A binder for the HoxA-like transcriptional regulator from Halorhabdus must solve a problem of mixed chemistry. The largely helical site exposes aromatic and aliphatic side chains close to both basic and acidic ones. Covering the nonpolar groups is generally favorable, but displacing water from their charged neighbors is costly unless the binder supplies polar partners.

Target sequence: MAPIQAVLVSSPDEDVVSSLTATLRDRWPTRTATSPDETTRSLDENVTVVVFDTAFAGLSLDDLAAMTTEQSPDAQVLQLGTSMDPNAGRADAVLTHAAETDTICSTVDRLQRRARYNRLLSRFYSLSRARSERASENETDKSAQEIADIKCELDELAAALDDEDLFDAALGSTDGVP

Starting binder sequence: SKEEYKEQAKKYLFKSEAIIKRLKKRKLSEDTKETAELIADIFLGIFKRGEKAGASEEKVEKAYKKFQKQIGKIIQ

In silico complex, binder last:
Amino acid sequence: MAPIQAVLVSSPDEDVVSSLTATLRDRWPTRTATSPDETTRSLDENVTVVVFDTAFAGLSLDDLAAMTTEQSPDAQVLQLGTSMDPNAGRADAVLTHAAETDTICSTVDRLQRRARYNRLLSRFYSLSRARSERASENETDKSAQEIADIKCELDELAAALDDEDLFDAALGSTDGVP
Amino acid sequence: SKEEYKEQAKKYLFKSEAIIKRLKKRKLSEDTKETAELIADIFLGIFKRGEKAGASEEKVEKAYKKFQKQIGKIIQ
């Protein structure tokens, strides 16, 4: 019924991976990666949040963005760690390593709602276009029912997201507000 | 300023409503009309929320271009 919304924890520090996995796995399927190669191999369309530790050598946010675009198109990125790089705005959310468990979970939950909205909106467009192309058919309205069900869920998600999150979810990733 | 962004978002909301009015006058199948109305409802909601939040003109224009694209694909 609900699509899979797995979390990938990507950090070179096994203690960070272990701690975050313990925090997250009760709520979301949780995958782990401790190297750039393992991070790449762990991405697929079922990963909707990547918790990315900036402590990685040899794996940048730009690298991750390229990977997710190809392998996990709905994925939202939670940057874990302070950055002196002004490019920190490329992540969808930023927390420090000192962040409390409740803050990590609420942040991941928010990003998961954004990812679901984006995915459902994309499916809504796809089904809507397909329905329009066969408008001369006099057969079933199965797609009409699925479209209506998706619309209802989009309305529910929209009510649960604040204004900035909804707008950003509808547009995909953001460069930040000028 | 946030007030300038709200005025820009209002502009795109008005443009979007005009497109919807023109769609209602077109000779389209009932399925196509229903589908276009659902897409329009989603995007009008997004524009109204962008107006409230003071979303930047760049973001609102990008959303409007997505709306035009999706409507165009529906009505071809």

All structures here are modeled, and every effect on binding is an estimate that no experiment has tested. The minibinder has 76 residues and meets the target mainly through its second and third helices; residues numbered above 100 always belong to the target. Each trial mutates the incumbent, the best design so far.

## Trial 1: K59M

Lys59, in helix 3, lies against target Phe167 and Leu171 and forms a salt bridge with Asp168. With K59M, predicted binding weakens. Methionine keeps both nonpolar contacts, and Lys66 gains a hydrogen bond to Ser173, but the salt bridge disappears. The charge therefore seems to matter, and the incumbent stands.

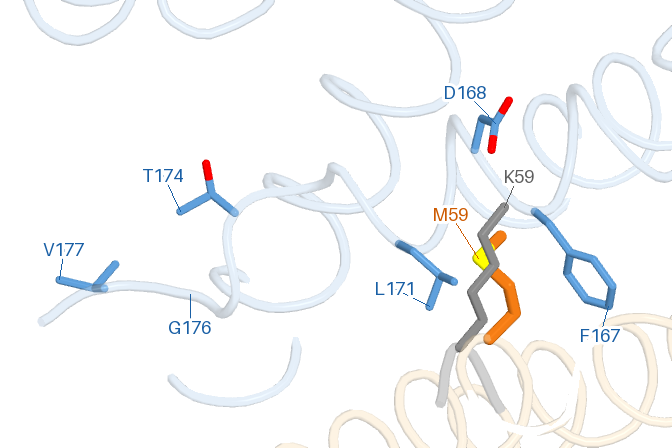
K59M near target Phe167, Asp168 and Leu171, with the old side chain gray, the new one orange and target residues blue. These views use one predicted model apiece and draw its polar contacts as dashes; the description keeps to bonds found in a majority of the models.

## Trial 2: I39Q, F43L and I46M

In helix 2, Ile39 contacts target Phe124, Phe43 contacts Tyr125, and Ile46 contacts Phe167 and Ala170. For I39Q, F43L and I46M together, the model expects binding to fall. Gln39 reaches both Phe124 and Tyr125, and Met46 retains its partners, but Leu43 only grazes Tyr125. Lys73 and Ile74 also lose contact with Arg129 and Ser128, respectively. Poorer nonpolar packing is a plausible cause, though no mutation is isolated.

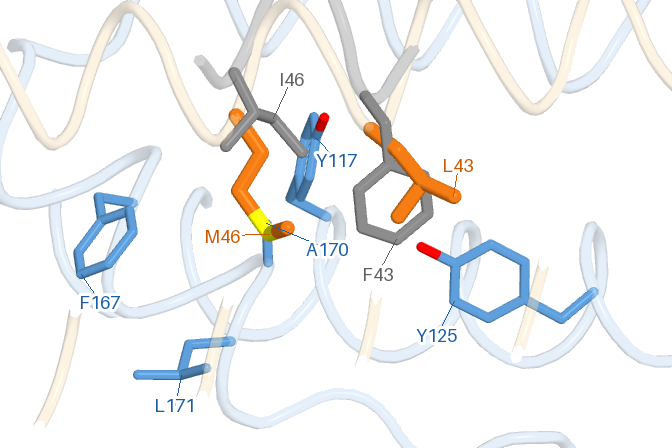
I46M and F43L near target Tyr125, Phe167 and Ala170.

## Trial 3: K52Y

Lys52, in helix 2, just brushes target Asp163. The K52Y variant is predicted to show weaker binding than the incumbent. Tyrosine finds no lasting partner, while Ile39 gains contact with Tyr125. These changes explain little, although removing a positive charge near an acidic surface may contribute.

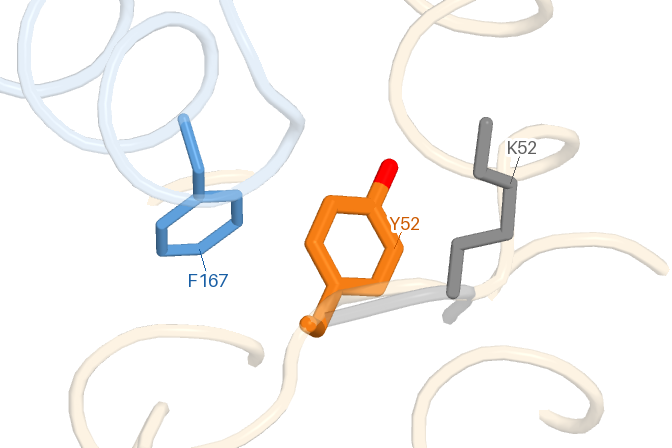
K52Y and target Phe167, with the old binder superposed on the new pose.

## Trial 4: K59P

K59P replaces the lysine that contacts target Phe167, Leu171 and Asp168. Versus the incumbent, this variant is expected to be the weaker binder. Proline keeps only Phe167 and may also strain helix 3. Like methionine, it cannot pair with Asp168, which suggests a shared cause.

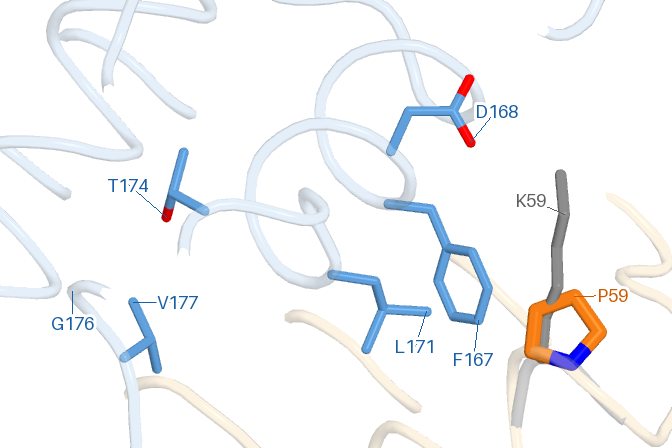
K59P near target Phe167, Asp168 and Leu171.

## Trial 5: I46V, R49I and V60L

Ile46 contacts target Phe167 and Ala170, while Val60, in helix 3, skims Phe167. Arg49, in helix 2, hydrogen-bonds to the backbone of Ala158 and Leu161, lies along Asp163 and Leu166, and forms a salt bridge with Asp163. When binding is modeled for I46V, R49I and V60L together, the result is a large loss. The binder cannot be placed reliably. Isoleucine could supply none of the polar bonds of Arg49, making that mutation a suspect, but the other two may share the blame.

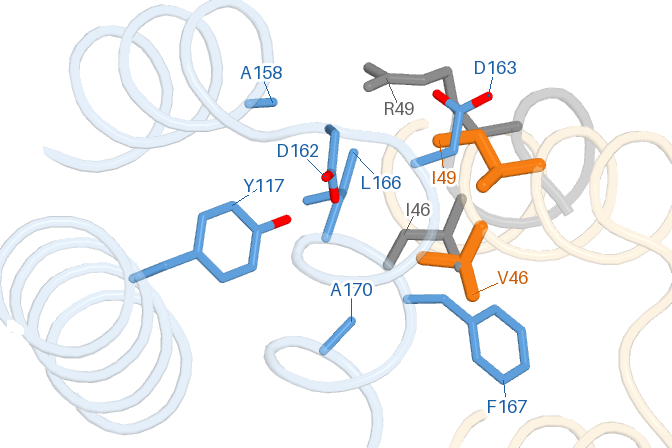
R49I and I46V near target Ala158, Asp163, Leu166 and Phe167.

## Trial 6: A55G

Ala55, in the loop between helices 2 and 3, rests against target Phe167. Once A55G is in the sequence, affinity is expected to be lower. Glycine loses that contact, and a new one between Ile39 and Tyr125 apparently fails to compensate. The methyl group probably helps cover the ring, and glycine may also loosen the loop.

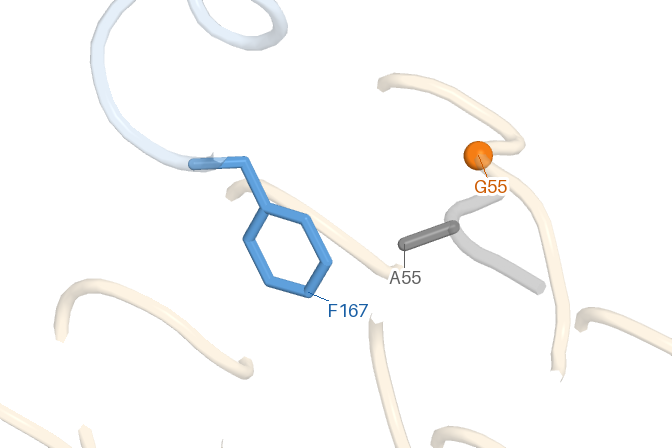
A55G beside target Phe167.

## Trial 7: I74N

Ile74, in helix 3, contacts target Ser128 and hydrogen-bonds through its backbone to Ser132. With I74N, predicted binding holds steady. Asparagine keeps the backbone bond and trades Ser128 for Arg129, which it both touches and hydrogen-bonds at the backbone. The exchange appears roughly even, and the incumbent stays.

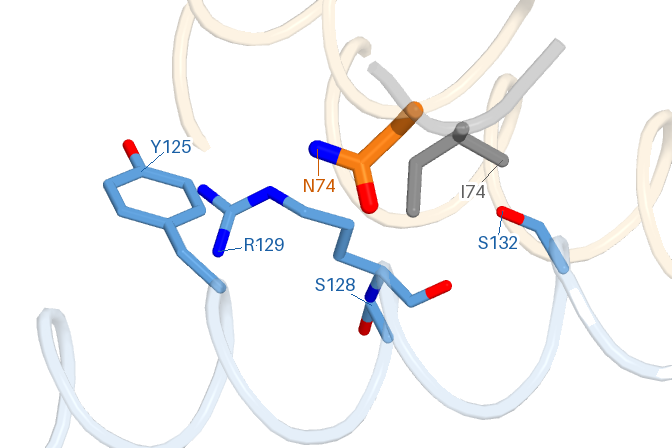
I74N near target Ser128, Arg129 and Ser132.

## Trial 8: E34Q

Glu34, in helix 2, forms a salt bridge with target Arg131. For E34Q, the model expects binding to hold. Glutamine makes only glancing contact, so this ion pair seems to contribute little, perhaps because Asp31 also pairs with Arg131. Glu34 is retained.

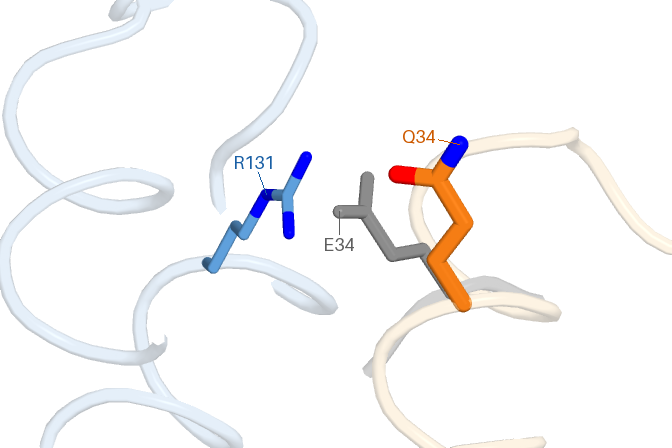
E34Q beside target Arg131.

## Trial 9: K62V

Lys62, in helix 3, leans on target Leu171. The K62V variant is predicted to bind on par with the incumbent. Valine preserves the contact, suggesting that the hydrocarbon portion of lysine is what serves here. The mutation is not adopted.

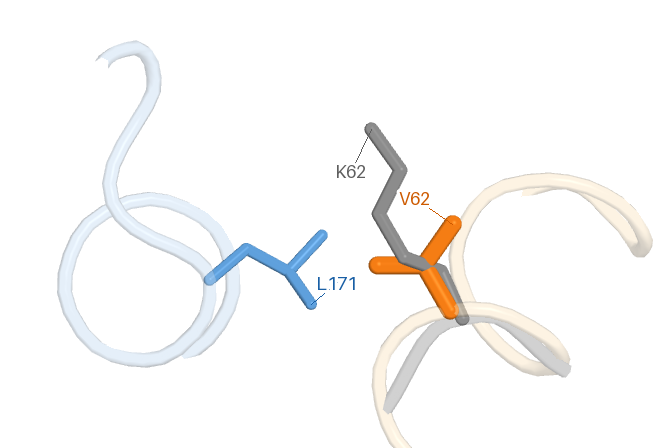
K62V beside target Leu171.

## Trial 10: G50A

Gly50, in helix 2, makes marginal contact with target Phe167. Versus the incumbent, the G50A variant is expected to be the stronger binder. Alanine settles against the ring, although the contacts of Ile46 with Ala170 and Lys59 with Leu171 lapse. The methyl group likely fills a small gap, and alanine also favors a helix more than glycine does. G50A is carried forward.

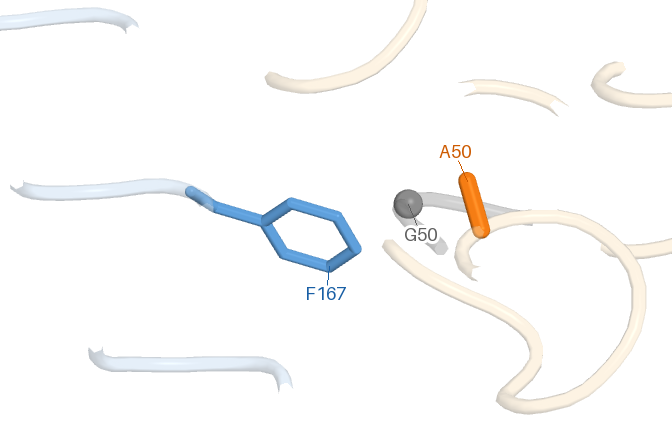
G50A beside target Phe167.

## Trial 11: F43Y, R49N and A55L

Phe43 contacts target Tyr125, Arg49 engages Asp163 and the nearby backbone, and Ala55 meets Phe167. Modeling the binding of F43Y, R49N and A55L together gives a large loss relative to the incumbent. No trustworthy arrangement of the complex emerges. Asparagine is uncharged and probably too short to replace arginine, but the added hydroxyl at 43 or bulk at 55 could also be responsible.

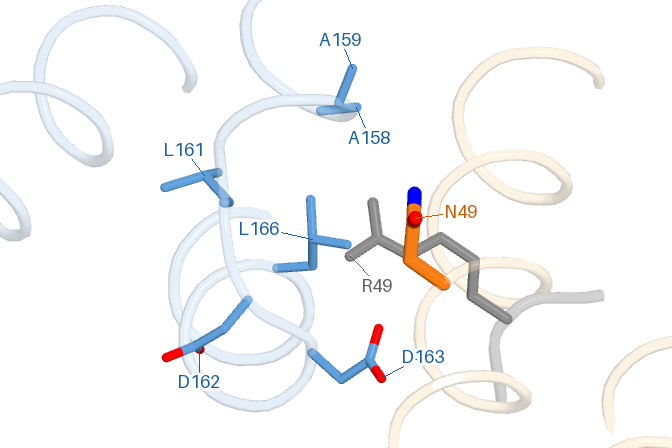
R49N near target Ala158, Leu161, Asp163 and Leu166.

## Trial 12: T32V

Thr32, in helix 2, scarcely reaches target Ser132. Once T32V is in the sequence, predicted affinity is higher. Valine makes definite contact with the serine. Exchanging a hydroxyl for a methyl preserves the branched shape and probably makes the side chain cheaper to bury. T32V joins G50A in the incumbent.

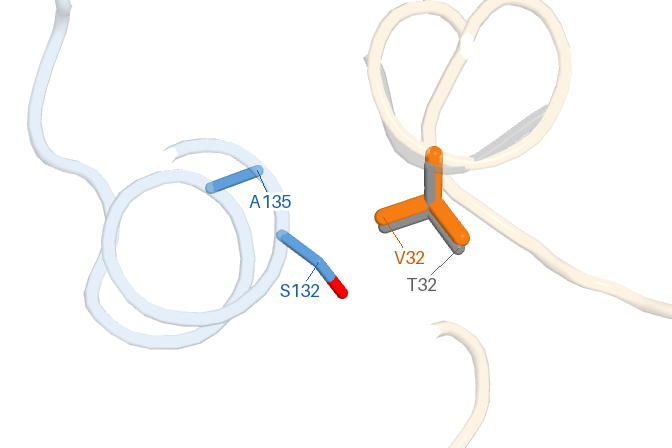
T32V near target Ser132 and Ala135.

## Trial 13: Q70R

Gln70, in helix 3, lies against target Tyr125. With Q70R, modeled binding weakens. Arginine keeps that contact and adds hydrogen bonds to Ser173 and the Thr174 backbone, plus a salt bridge with Asp175. Lys59 and Lys66 gain nonpolar contacts too. However, Phe43 leaves Tyr125, and Lys66 loses its bond to the Ala170 backbone. New bonds to a potentially mobile loop may not repay those losses.

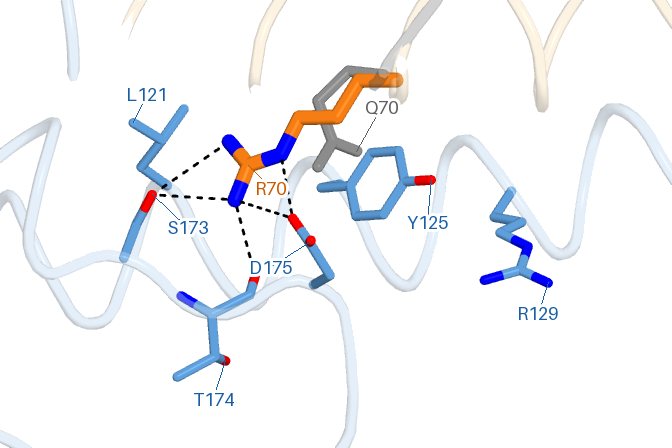
Q70R near target Tyr125, Ser173, Thr174 and Asp175.

## Trial 14: K69R

Lys69, in helix 3, lightly touches target Asp175. For K69R, the model expects essentially unchanged binding. Arginine makes no persistent contact, consistent with a peripheral position in this design. Lysine stays.

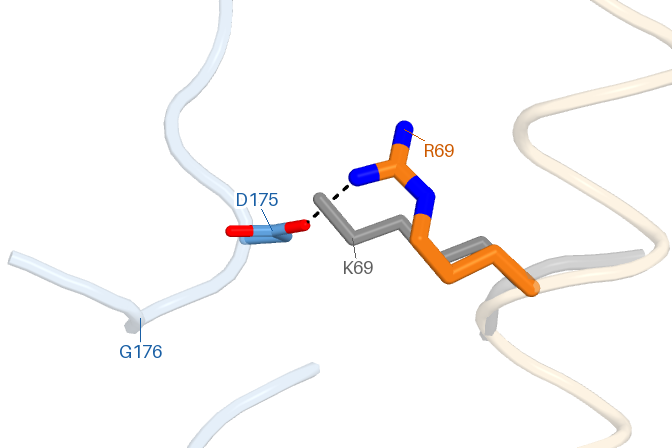
K69R near target Asp175 and Gly176.

## Trial 15: A50R

Ala50 sits against target Phe167. The A50R variant is predicted to show far weaker binding than the incumbent. Arginine still touches Phe167, as Lys59 and Ala63 now do, and Ile46 reaches Leu166, but Ala55 loses the ring. A space suited to a methyl group probably cannot take a long, charged side chain without disturbing its neighbors.

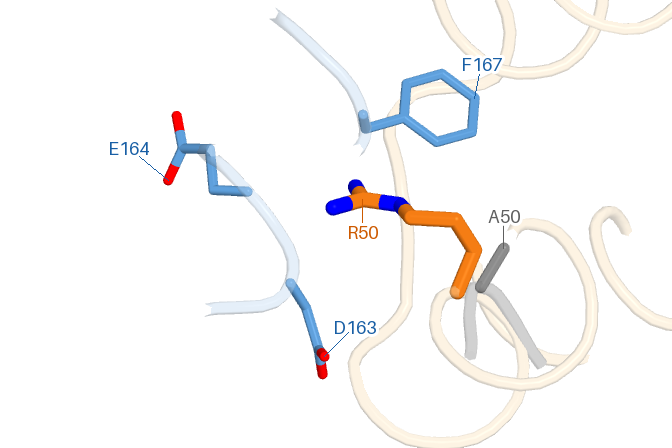
A50R near target Asp163, Glu164 and Phe167.

## Trial 16: D31A, I46L and K73A

Asp31, in helix 2, forms a salt bridge with target Arg131, and Ile46 contacts Phe167. Lys73, in helix 3, pairs with Asp175 but lies against the like-charged Arg129. Versus the incumbent, the variant with D31A, I46L and K73A is expected to be the stronger binder. The alanines still touch their respective arginines, and Leu46 spans Leu166 and Phe167. Both salt bridges go, as do the contacts of Ala53 with Asp163 and Lys59 with Glu164. Broader nonpolar packing and relief of repulsion may outweigh these losses, but individual contributions are unresolved. All three mutations are carried forward.

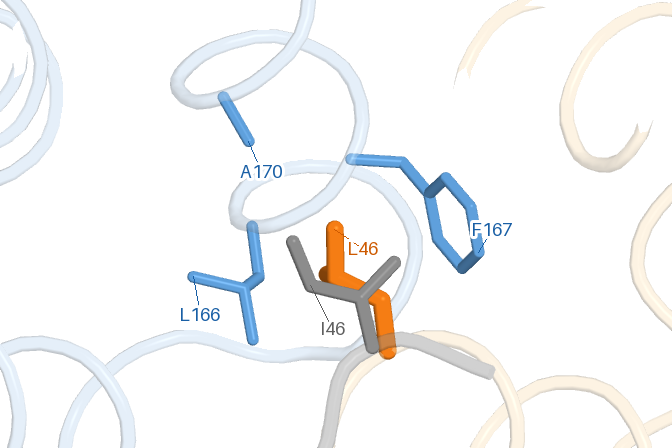
I46L near target Leu166, Phe167 and Ala170.

## Trial 17: I74V

Ile74 now contacts target Ser128, Arg129 and Ser132. When binding is computed for I74V, the result is parity with the incumbent. Valine loses Arg129 but keeps both serines, including the backbone bond to Ser132. Asparagine also kept that bond, which may explain the tolerance here. Isoleucine remains.

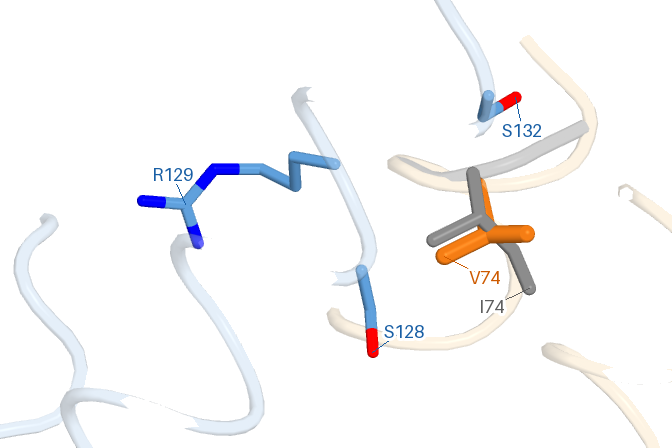
I74V near target Ser128, Arg129 and Ser132.

## Trial 18: D41A, A50Q and I74L

Asp41, in helix 2, pairs with target Lys151 while lying near the like-charged Asp155. Ala50 meets Phe167, and Ile74 contacts Ser128, Arg129 and Ser132. Once D41A, A50Q and I74L are in the sequence, affinity is expected to be much lower. The modeled position of the binder becomes too uncertain to assign contacts. Crowding at position 50 would agree with A50R, but the other mutations cannot be excluded.

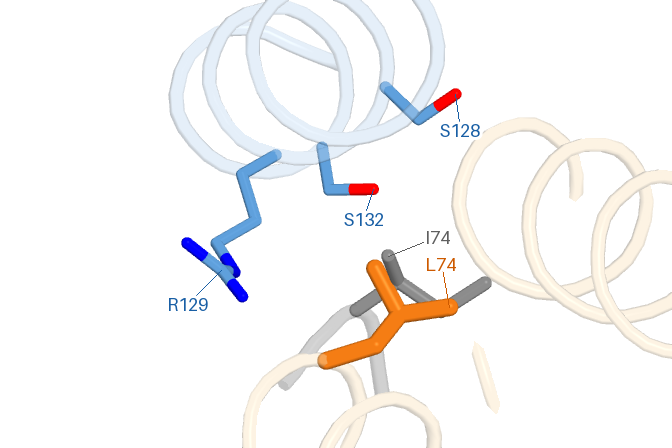
I74L near target Ser128, Arg129 and Ser132.

## What the site favors

The best design comes from trial 16 and carries D31A, T32V, I46L, G50A and K73A. Its modeled interface is well defined, and it is predicted to bind far better than the starting design.

Final binder sequence: SKEEYKEQAKKYLFKSEAIIKRLKKRKLSEAVKETAELIADIFLGLFKRAEKAGASEEKVEKAYKKFQKQIGAIIQ

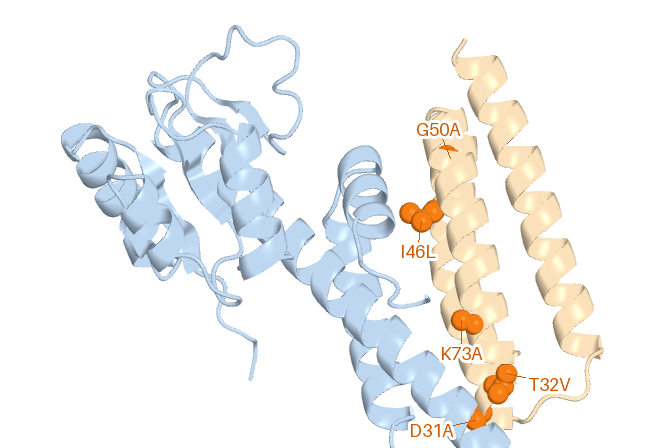
The final complex, with the target pale blue, the binder pale orange and side chains that differ from the start shown as orange spheres.

The predictions favor close nonpolar packing around the target's aromatic rings. Binder Leu38, Ile39 and Ile42 cover Phe124, while Phe43 and Gln70 meet Tyr125. Phe167 is surrounded by Leu46, Ala50 and Ala55. Alanine outperforms glycine at both 50 and 55, and arginine at 50 is strongly disfavored. Farther along the site, valine is preferred to threonine at position 32, against Ser132.

Among the charged residues, the models support keeping Lys59 opposite Asp168. Arg49, which engages Asp163 and the nearby backbone, and Asp41, which pairs with Lys151, are also prudent to keep, although they are replaced only alongside other mutations. Positions 34, 62, 69 and 74 tolerate the single substitutions tried, and alanines at 31 and 73 are favored as a set with Leu46. The changes to avoid are bulk at position 50, loss of the positive charge at 59, tyrosine at 52, and arginine at 70, whose extra polar bonds come with weaker predicted binding.